The starting design was a nanobody (VHH) modelled against a DUF295 domain-containing protein from Strongyloidea. It sat across the target's strands and neighbouring loops, using its three CDR loops and part of its framework. All structures and binding outcomes described here were computed rather than measured.

Target sequence: MLSPIATVLLVVLVEWTTSSSSSCDPHLLELCPRCCAMLFSNYDCDIKEVLRLKVNGNGVLGAIWDDAPVAAIVRSGCLLELWDFRNQTGSHRSFGLDGYEIYQFDRYGFESVASSARCTCIK

Starting nanobody: QVQLVESGGGLVQAGGSLRLSCAASGYTGSIQFTGWYRQAPGKERELVAGIVISDDNTYYADSVKGRFTISRDNAKNTVYLQMNSLKPEDTAVYYCAALDRLRPGYLYWGQGTQVTVSS

Residues are numbered sequentially along each chain, without an antibody numbering scheme. In CDR3, Gly105 formed a backbone-to-backbone hydrogen bond with target Ser94, while Leu107 lay against the same serine. Binder Tyr106 hydrogen-bonded to target Arg93 and to the backbone of target Tyr108, a helix residue on which binder Pro104 rested. Binder Leu99 met target Asp98.

From CDR1, Phe33 touched target Leu97 and Ile122. Val52 and Tyr59 of CDR2 also converged on Ile122, with the tyrosine extending over target Thr120. In the framework, Tyr37 hydrogen-bonded to target Glu81, and Glu44 and Trp109 touched target Gln88 and His92, respectively.

## Mutant 1: Val52Leu/Gly105Ala

Val52Leu/Gly105Ala ranked higher than the starting design, and both substitutions were carried forward. Where valine had reached only target Ile122, the longer leucine also reached Leu97. Ala105 kept the backbone bond to target Ser94 and, with its added methyl group, met target Phe95 and Tyr108. Binder Glu44 also gained a salt bridge to target Arg118. Better coverage of nonpolar surface was a plausible reason for the gain, though neither substitution was tested alone.

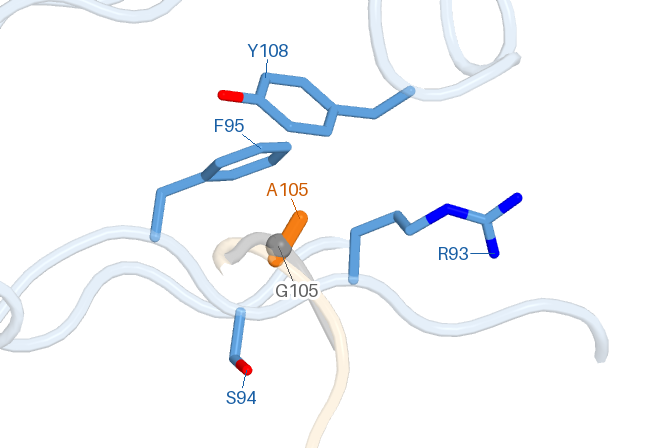
Gly105Ala, with the old residue in gray, the new side chain in orange, and target Arg93, Ser94, Phe95 and Tyr108 in blue. Dashes in these pictures mark polar contacts in a single prediction; a bond that most other predictions lack is treated as absent in the text.

## Mutant 2: Tyr59Thr/Leu99Arg

Tyr59Thr/Leu99Arg ranked far lower than the best design so far and was dropped. The mutant could not be placed reliably on the target, so its contacts were unknown. It had exchanged the ring covering target Thr120 and Ile122 for a short side chain, and the leucine beside target Leu97 and Asp98 for a long, charged one. Either change could have disturbed the fit.

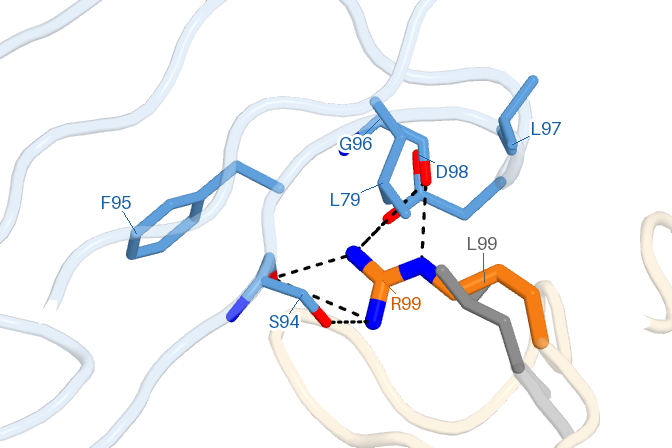
Leu99Arg beside target Leu79 and the stretch from Ser94 to Asp98.

## Mutant 3: Asn57Asp/Leu99Arg

The pair Asn57Asp/Leu99Arg was expected to hurt binding and was not kept. Asn57 had only grazed target Ile122 and Lys123, whereas aspartate formed a salt bridge with the lysine. Arg99 retained leucine's neighbours and added hydrogen bonds to target Ser94 and the Gly96 backbone, and other binder residues gained contact with target Asp98 and Tyr100.

However, binder Tyr37 lost its hydrogen bond and packing with target Glu81, and Leu52 parted from target Leu97. The new polar interactions may not have repaid these losses and the cost of stripping water from charged groups.

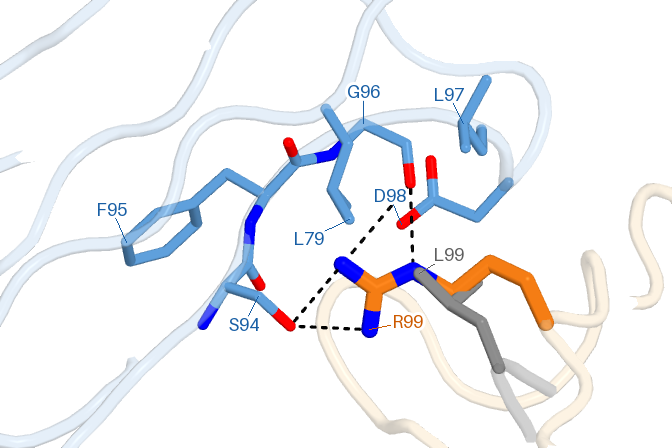
Leu99Arg with target residues including Ser94, Gly96, Leu97 and Asp98.

## Mutant 4: Asn57Ser/Arg101Lys

With Asn57Ser/Arg101Lys, the nanobody ranked higher and became the best design so far. Ser57 settled against target Lys123, which asparagine had scarcely reached. Lys101 lay against target Asp98, where arginine had only brushed Asp98 and Tyr100. Binder Glu44 also gained a hydrogen bond to target Asn58. The smaller side chains may have fitted more easily while preserving a positive charge near Asp98, but their contributions could not be separated.

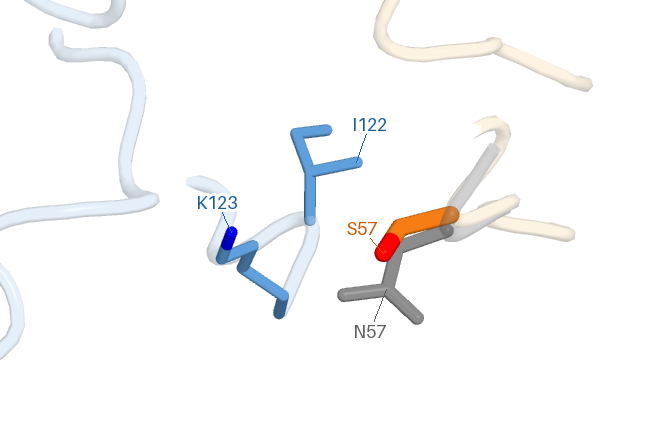
Asn57Ser next to target Ile122 and Lys123.

## Mutant 5: Leu99Val

Leu99Val was expected to help, and it joined the substitutions already retained. Valine touched target Leu97 and Asp98 just as leucine had, while binder Glu44 lost its hydrogen bond to target Asn58 and its contact with Gln88. The contacts therefore did not explain the gain. One possibility was that valine, being branched at the beta carbon and less flexible, met the same surface with less loss of freedom.

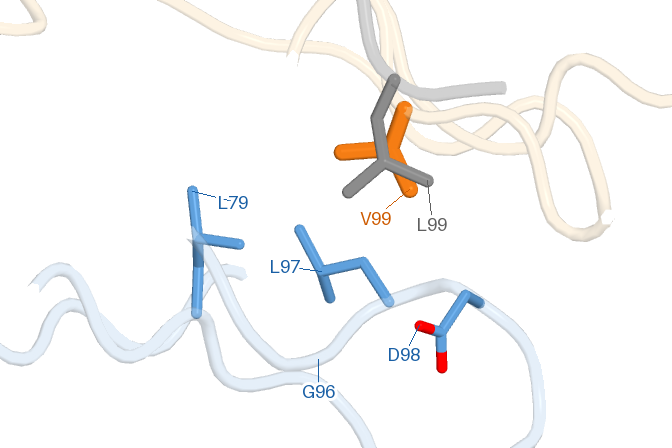
Leu99Val among target Leu79, Gly96, Leu97 and Asp98.

## Mutant 6: Asp55Ala/Tyr106Gln

Asp55Ala/Tyr106Gln ranked much lower and was set aside. No dependable binding geometry emerged. In the best design so far, Asp55 formed a salt bridge with target Lys123, which alanine could not supply. Tyr106 lay along target Arg93 and hydrogen-bonded to it and to the Tyr108 backbone. Glutamine can form hydrogen bonds but lacks the ring's reach and flat surface, so either loss might have been responsible.

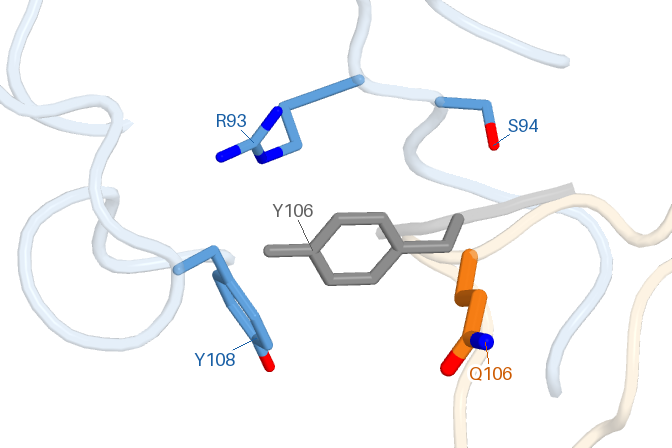
Tyr106Gln laid onto the earlier design's pose, with target Arg93, Ser94 and Tyr108.

## Mutant 7: Ala105Tyr

On its own, Ala105Tyr was expected to hurt greatly, so alanine stayed. Tyrosine preserved the backbone bond to target Ser94 and the contacts with Phe95 and Tyr108, and it also reached target Tyr103. Yet binder Pro104 came away from target Tyr108, and Ser57 from target Lys123. A site that accommodated a methyl group apparently accepted a whole ring only by shifting the rest of the interface.

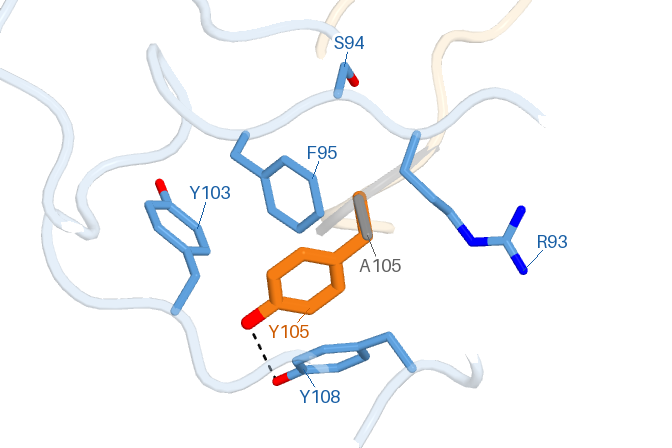
Ala105Tyr with target Arg93, Ser94, Phe95, Tyr103 and Tyr108.

## Mutant 8: Asp55Lys/Tyr59Glu

The Asp55Lys/Tyr59Glu mutant ranked far below the best design so far and was discarded. Its position on the target was uncertain, leaving only the old contacts to reason from. Lys55 would have put a positive charge near target Lys123 in place of a salt bridge. Glu59 would have offered a carboxylate to the nonpolar target Ile122 in place of an aromatic ring. Both were plausible penalties.

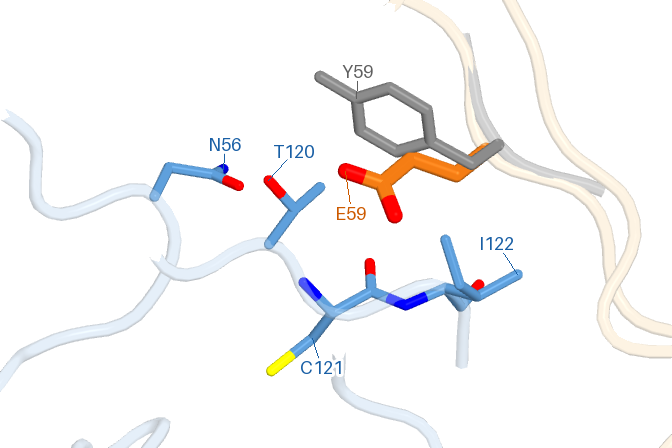
Tyr59Glu superimposed on the earlier design's pose, with target Asn56, Thr120, Cys121 and Ile122.

## Mutant 9: Ser57Tyr/Pro104Tyr

Ser57Tyr/Pro104Tyr was expected to hurt severely and went no further. The modelling gave no trustworthy arrangement of the complex. Compact residues had previously met target Lys123 and Tyr108, and bulky rings may have crowded either site. Removing proline could also have loosened CDR3, since its ring restricts backbone rotation.

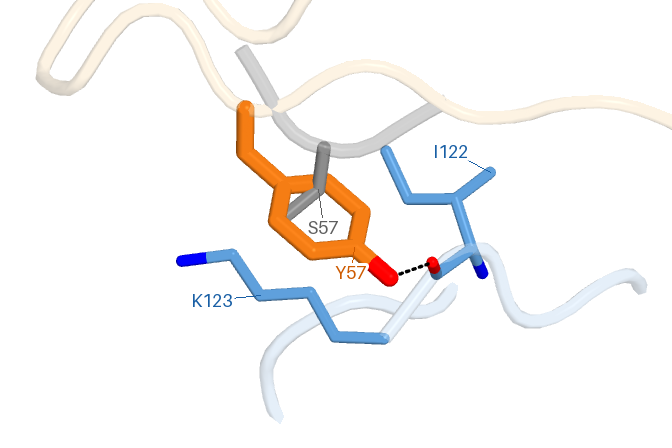
Ser57Tyr beside target Ile122 and Lys123.

## Mutant 10: Gln32Asn/Thr34Val

Gln32Asn/Thr34Val left the ranking about unchanged, and neither substitution was retained. Gln32 had made only glancing contact with target Leu97 and Asp98, whereas asparagine hydrogen-bonded to the Leu97 backbone. Neither threonine nor valine at binder position 34 touched the target consistently. The added bond brought no evident advantage in this pairing.

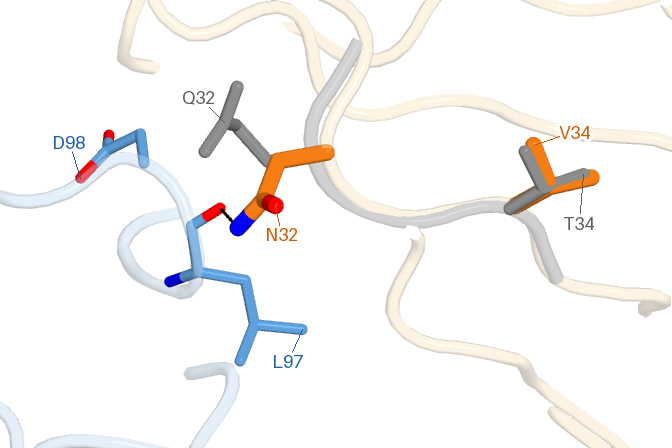
Gln32Asn/Thr34Val with target Leu97 and Asp98.

## Mutant 11: Leu52Ile/Ser57Ala

Leu52Ile/Ser57Ala ranked roughly level with the best design so far, which stayed in place. Isoleucine covered target Leu97, Ile122 and Lys123 as leucine had, and alanine maintained serine's contact with Lys123. Unless opposing effects cancelled, position 52 tolerated either branching pattern and position 57 did not need a hydroxyl group.

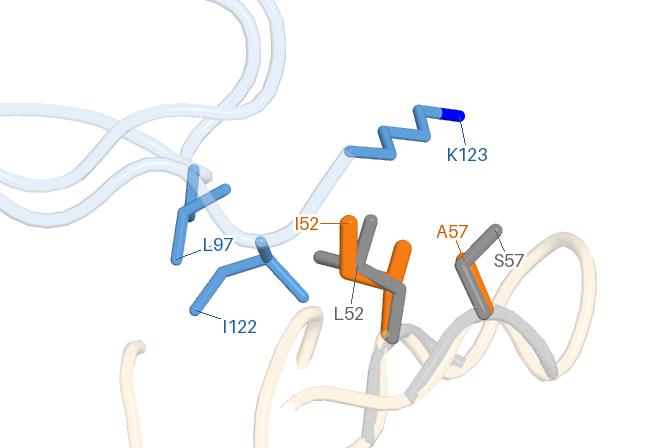
Leu52Ile/Ser57Ala with target Leu97, Ile122 and Lys123.

## Mutant 12: Gln32Asn

Tested alone, Gln32Asn was expected neither to help nor to hurt appreciably, and it was not adopted. A hydrogen bond to the backbone of target Leu97 again replaced glutamine's marginal contacts. That bond may simply have been traded for a comparable one with water. The result also suggested that Thr34Val had been close to neutral.

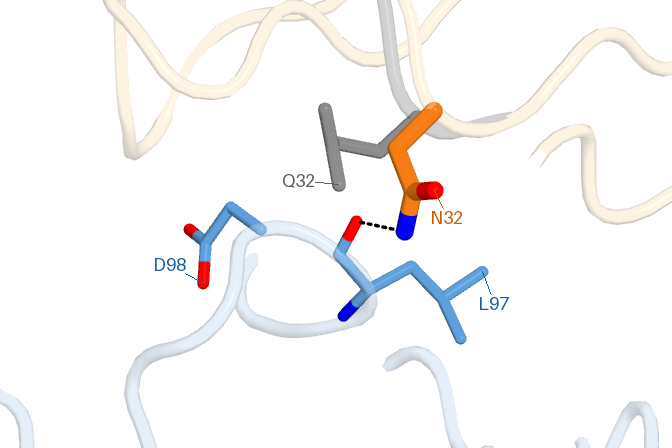
Gln32Asn near target Leu97 and Asp98.

## Mutant 13: Tyr59Pro/Ala105Lys

A much lower ranking followed Tyr59Pro/Ala105Lys, and the pair was rejected. No binding mode could be assigned with confidence. Proline removed the aromatic surface over target Thr120 and Ile122 and may have distorted the local backbone. Lysine brought length and charge to the spot where alanine had nestled against target Phe95 and Tyr108, a likely mismatch with those aromatic rings.

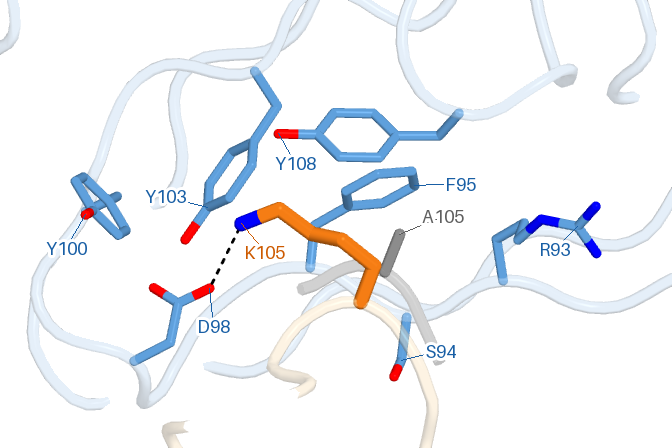
Ala105Lys with target residues including Ser94, Phe95, Asp98, Tyr103 and Tyr108.

## Mutant 14: Val99Ile

Val99Ile ranked about the same as the best design so far, and valine was kept. Isoleucine held the contacts with target Leu97 and Asp98 and extended to Leu79, without a clear benefit. As both residues are beta-branched, the result fitted the idea that shape near the backbone mattered more here than reach.

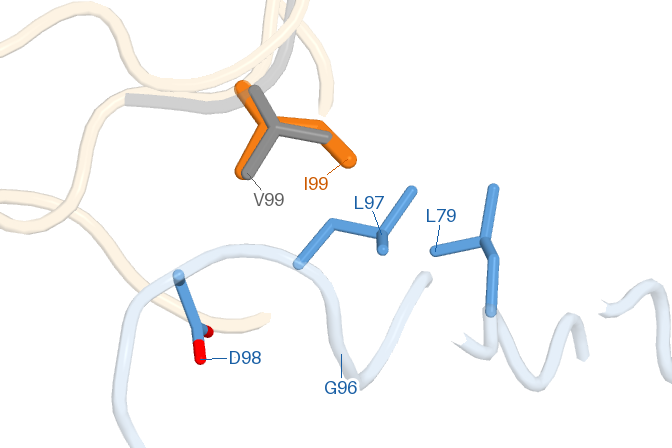
Val99Ile among target Leu79, Gly96, Leu97 and Asp98.

## Mutant 15: Tyr59Ile/Pro104Lys

Together, Tyr59Ile/Pro104Lys were expected to hurt by a wide margin and were not carried forward. Ile59 still touched target Ile122 but no longer covered Thr120. Lys104 kept proline's contact with target Tyr108 and added Tyr100. Elsewhere, binder Tyr37 lost its hydrogen bond and packing with target Glu81, and Lys101 left target Asp98. These scattered losses suggested a change in how the nanobody sat, which either substitution could have caused.

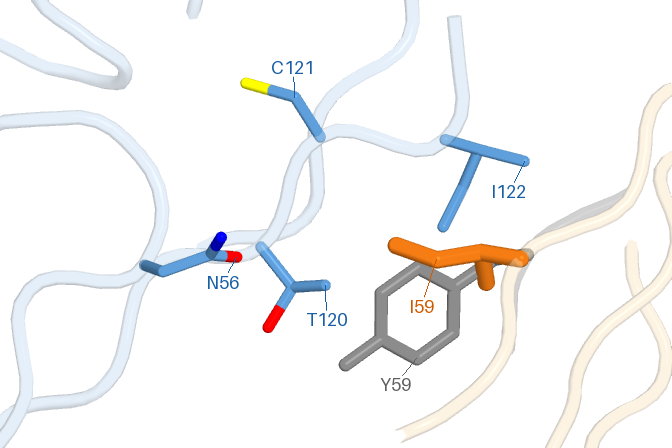
Tyr59Ile with target Asn56, Thr120, Cys121 and Ile122.

## The resulting design and the target's preferences

The best design overall was mutant 5, which carried Val52Leu/Asn57Ser/Leu99Val/Arg101Lys/Gly105Ala. It ranked far higher than the starting nanobody, and its interface was predicted with confidence.

Final nanobody: QVQLVESGGGLVQAGGSLRLSCAASGYTGSIQFTGWYRQAPGKERELVAGILISDDSTYYADSVKGRFTISRDNAKNTVYLQMNSLKPEDTAVYYCAAVDKLRPAYLYWGQGTQVTVSS

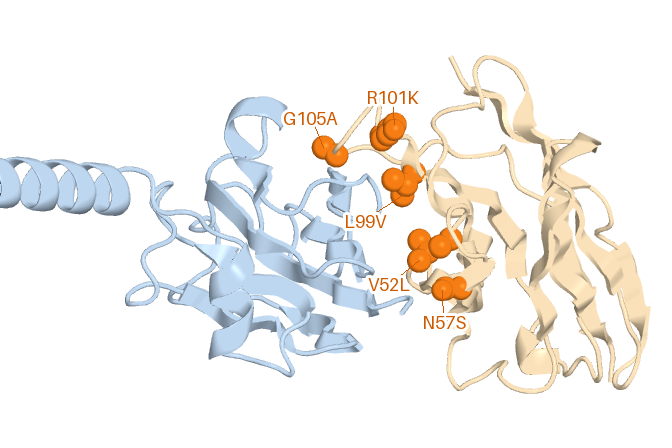
The whole final complex, with the target in pale blue, the binder in pale orange and the side chains that differ from the start as orange spheres.

Along the target's Arg93 to Phe95 strand, the predictions favored a closely fitted CDR3. This meant a small residue at binder position 105, where alanine bonded through its backbone to target Ser94 and touched Phe95 and Tyr108. It was flanked by Pro104 against the target helix, Tyr106 bonded to target Arg93, and Leu107 on Ser94. At the target's Leu97 and Asp98 loop, the favored binder had valine or isoleucine at position 99 and lysine at 101.

Around target Ile122 and Lys123, the predictions favored nonpolar cover from binder Phe33, Tyr59 and leucine or isoleucine at 52, together with an acidic Asp55 and a small serine or alanine at 57. Framework Tyr37 held target Glu81, and both mutants seen to lose that bond ranked lower.

The clearest thing to avoid was a bulky residue at binder position 105. The predictions also weighed against arginine at 99 and against replacing Asp55, Tyr59, Pro104 or Tyr106, although that evidence came only from paired substitutions. Overall, they favored compact changes that preserved the central contacts over larger side chains that made new contacts at their expense.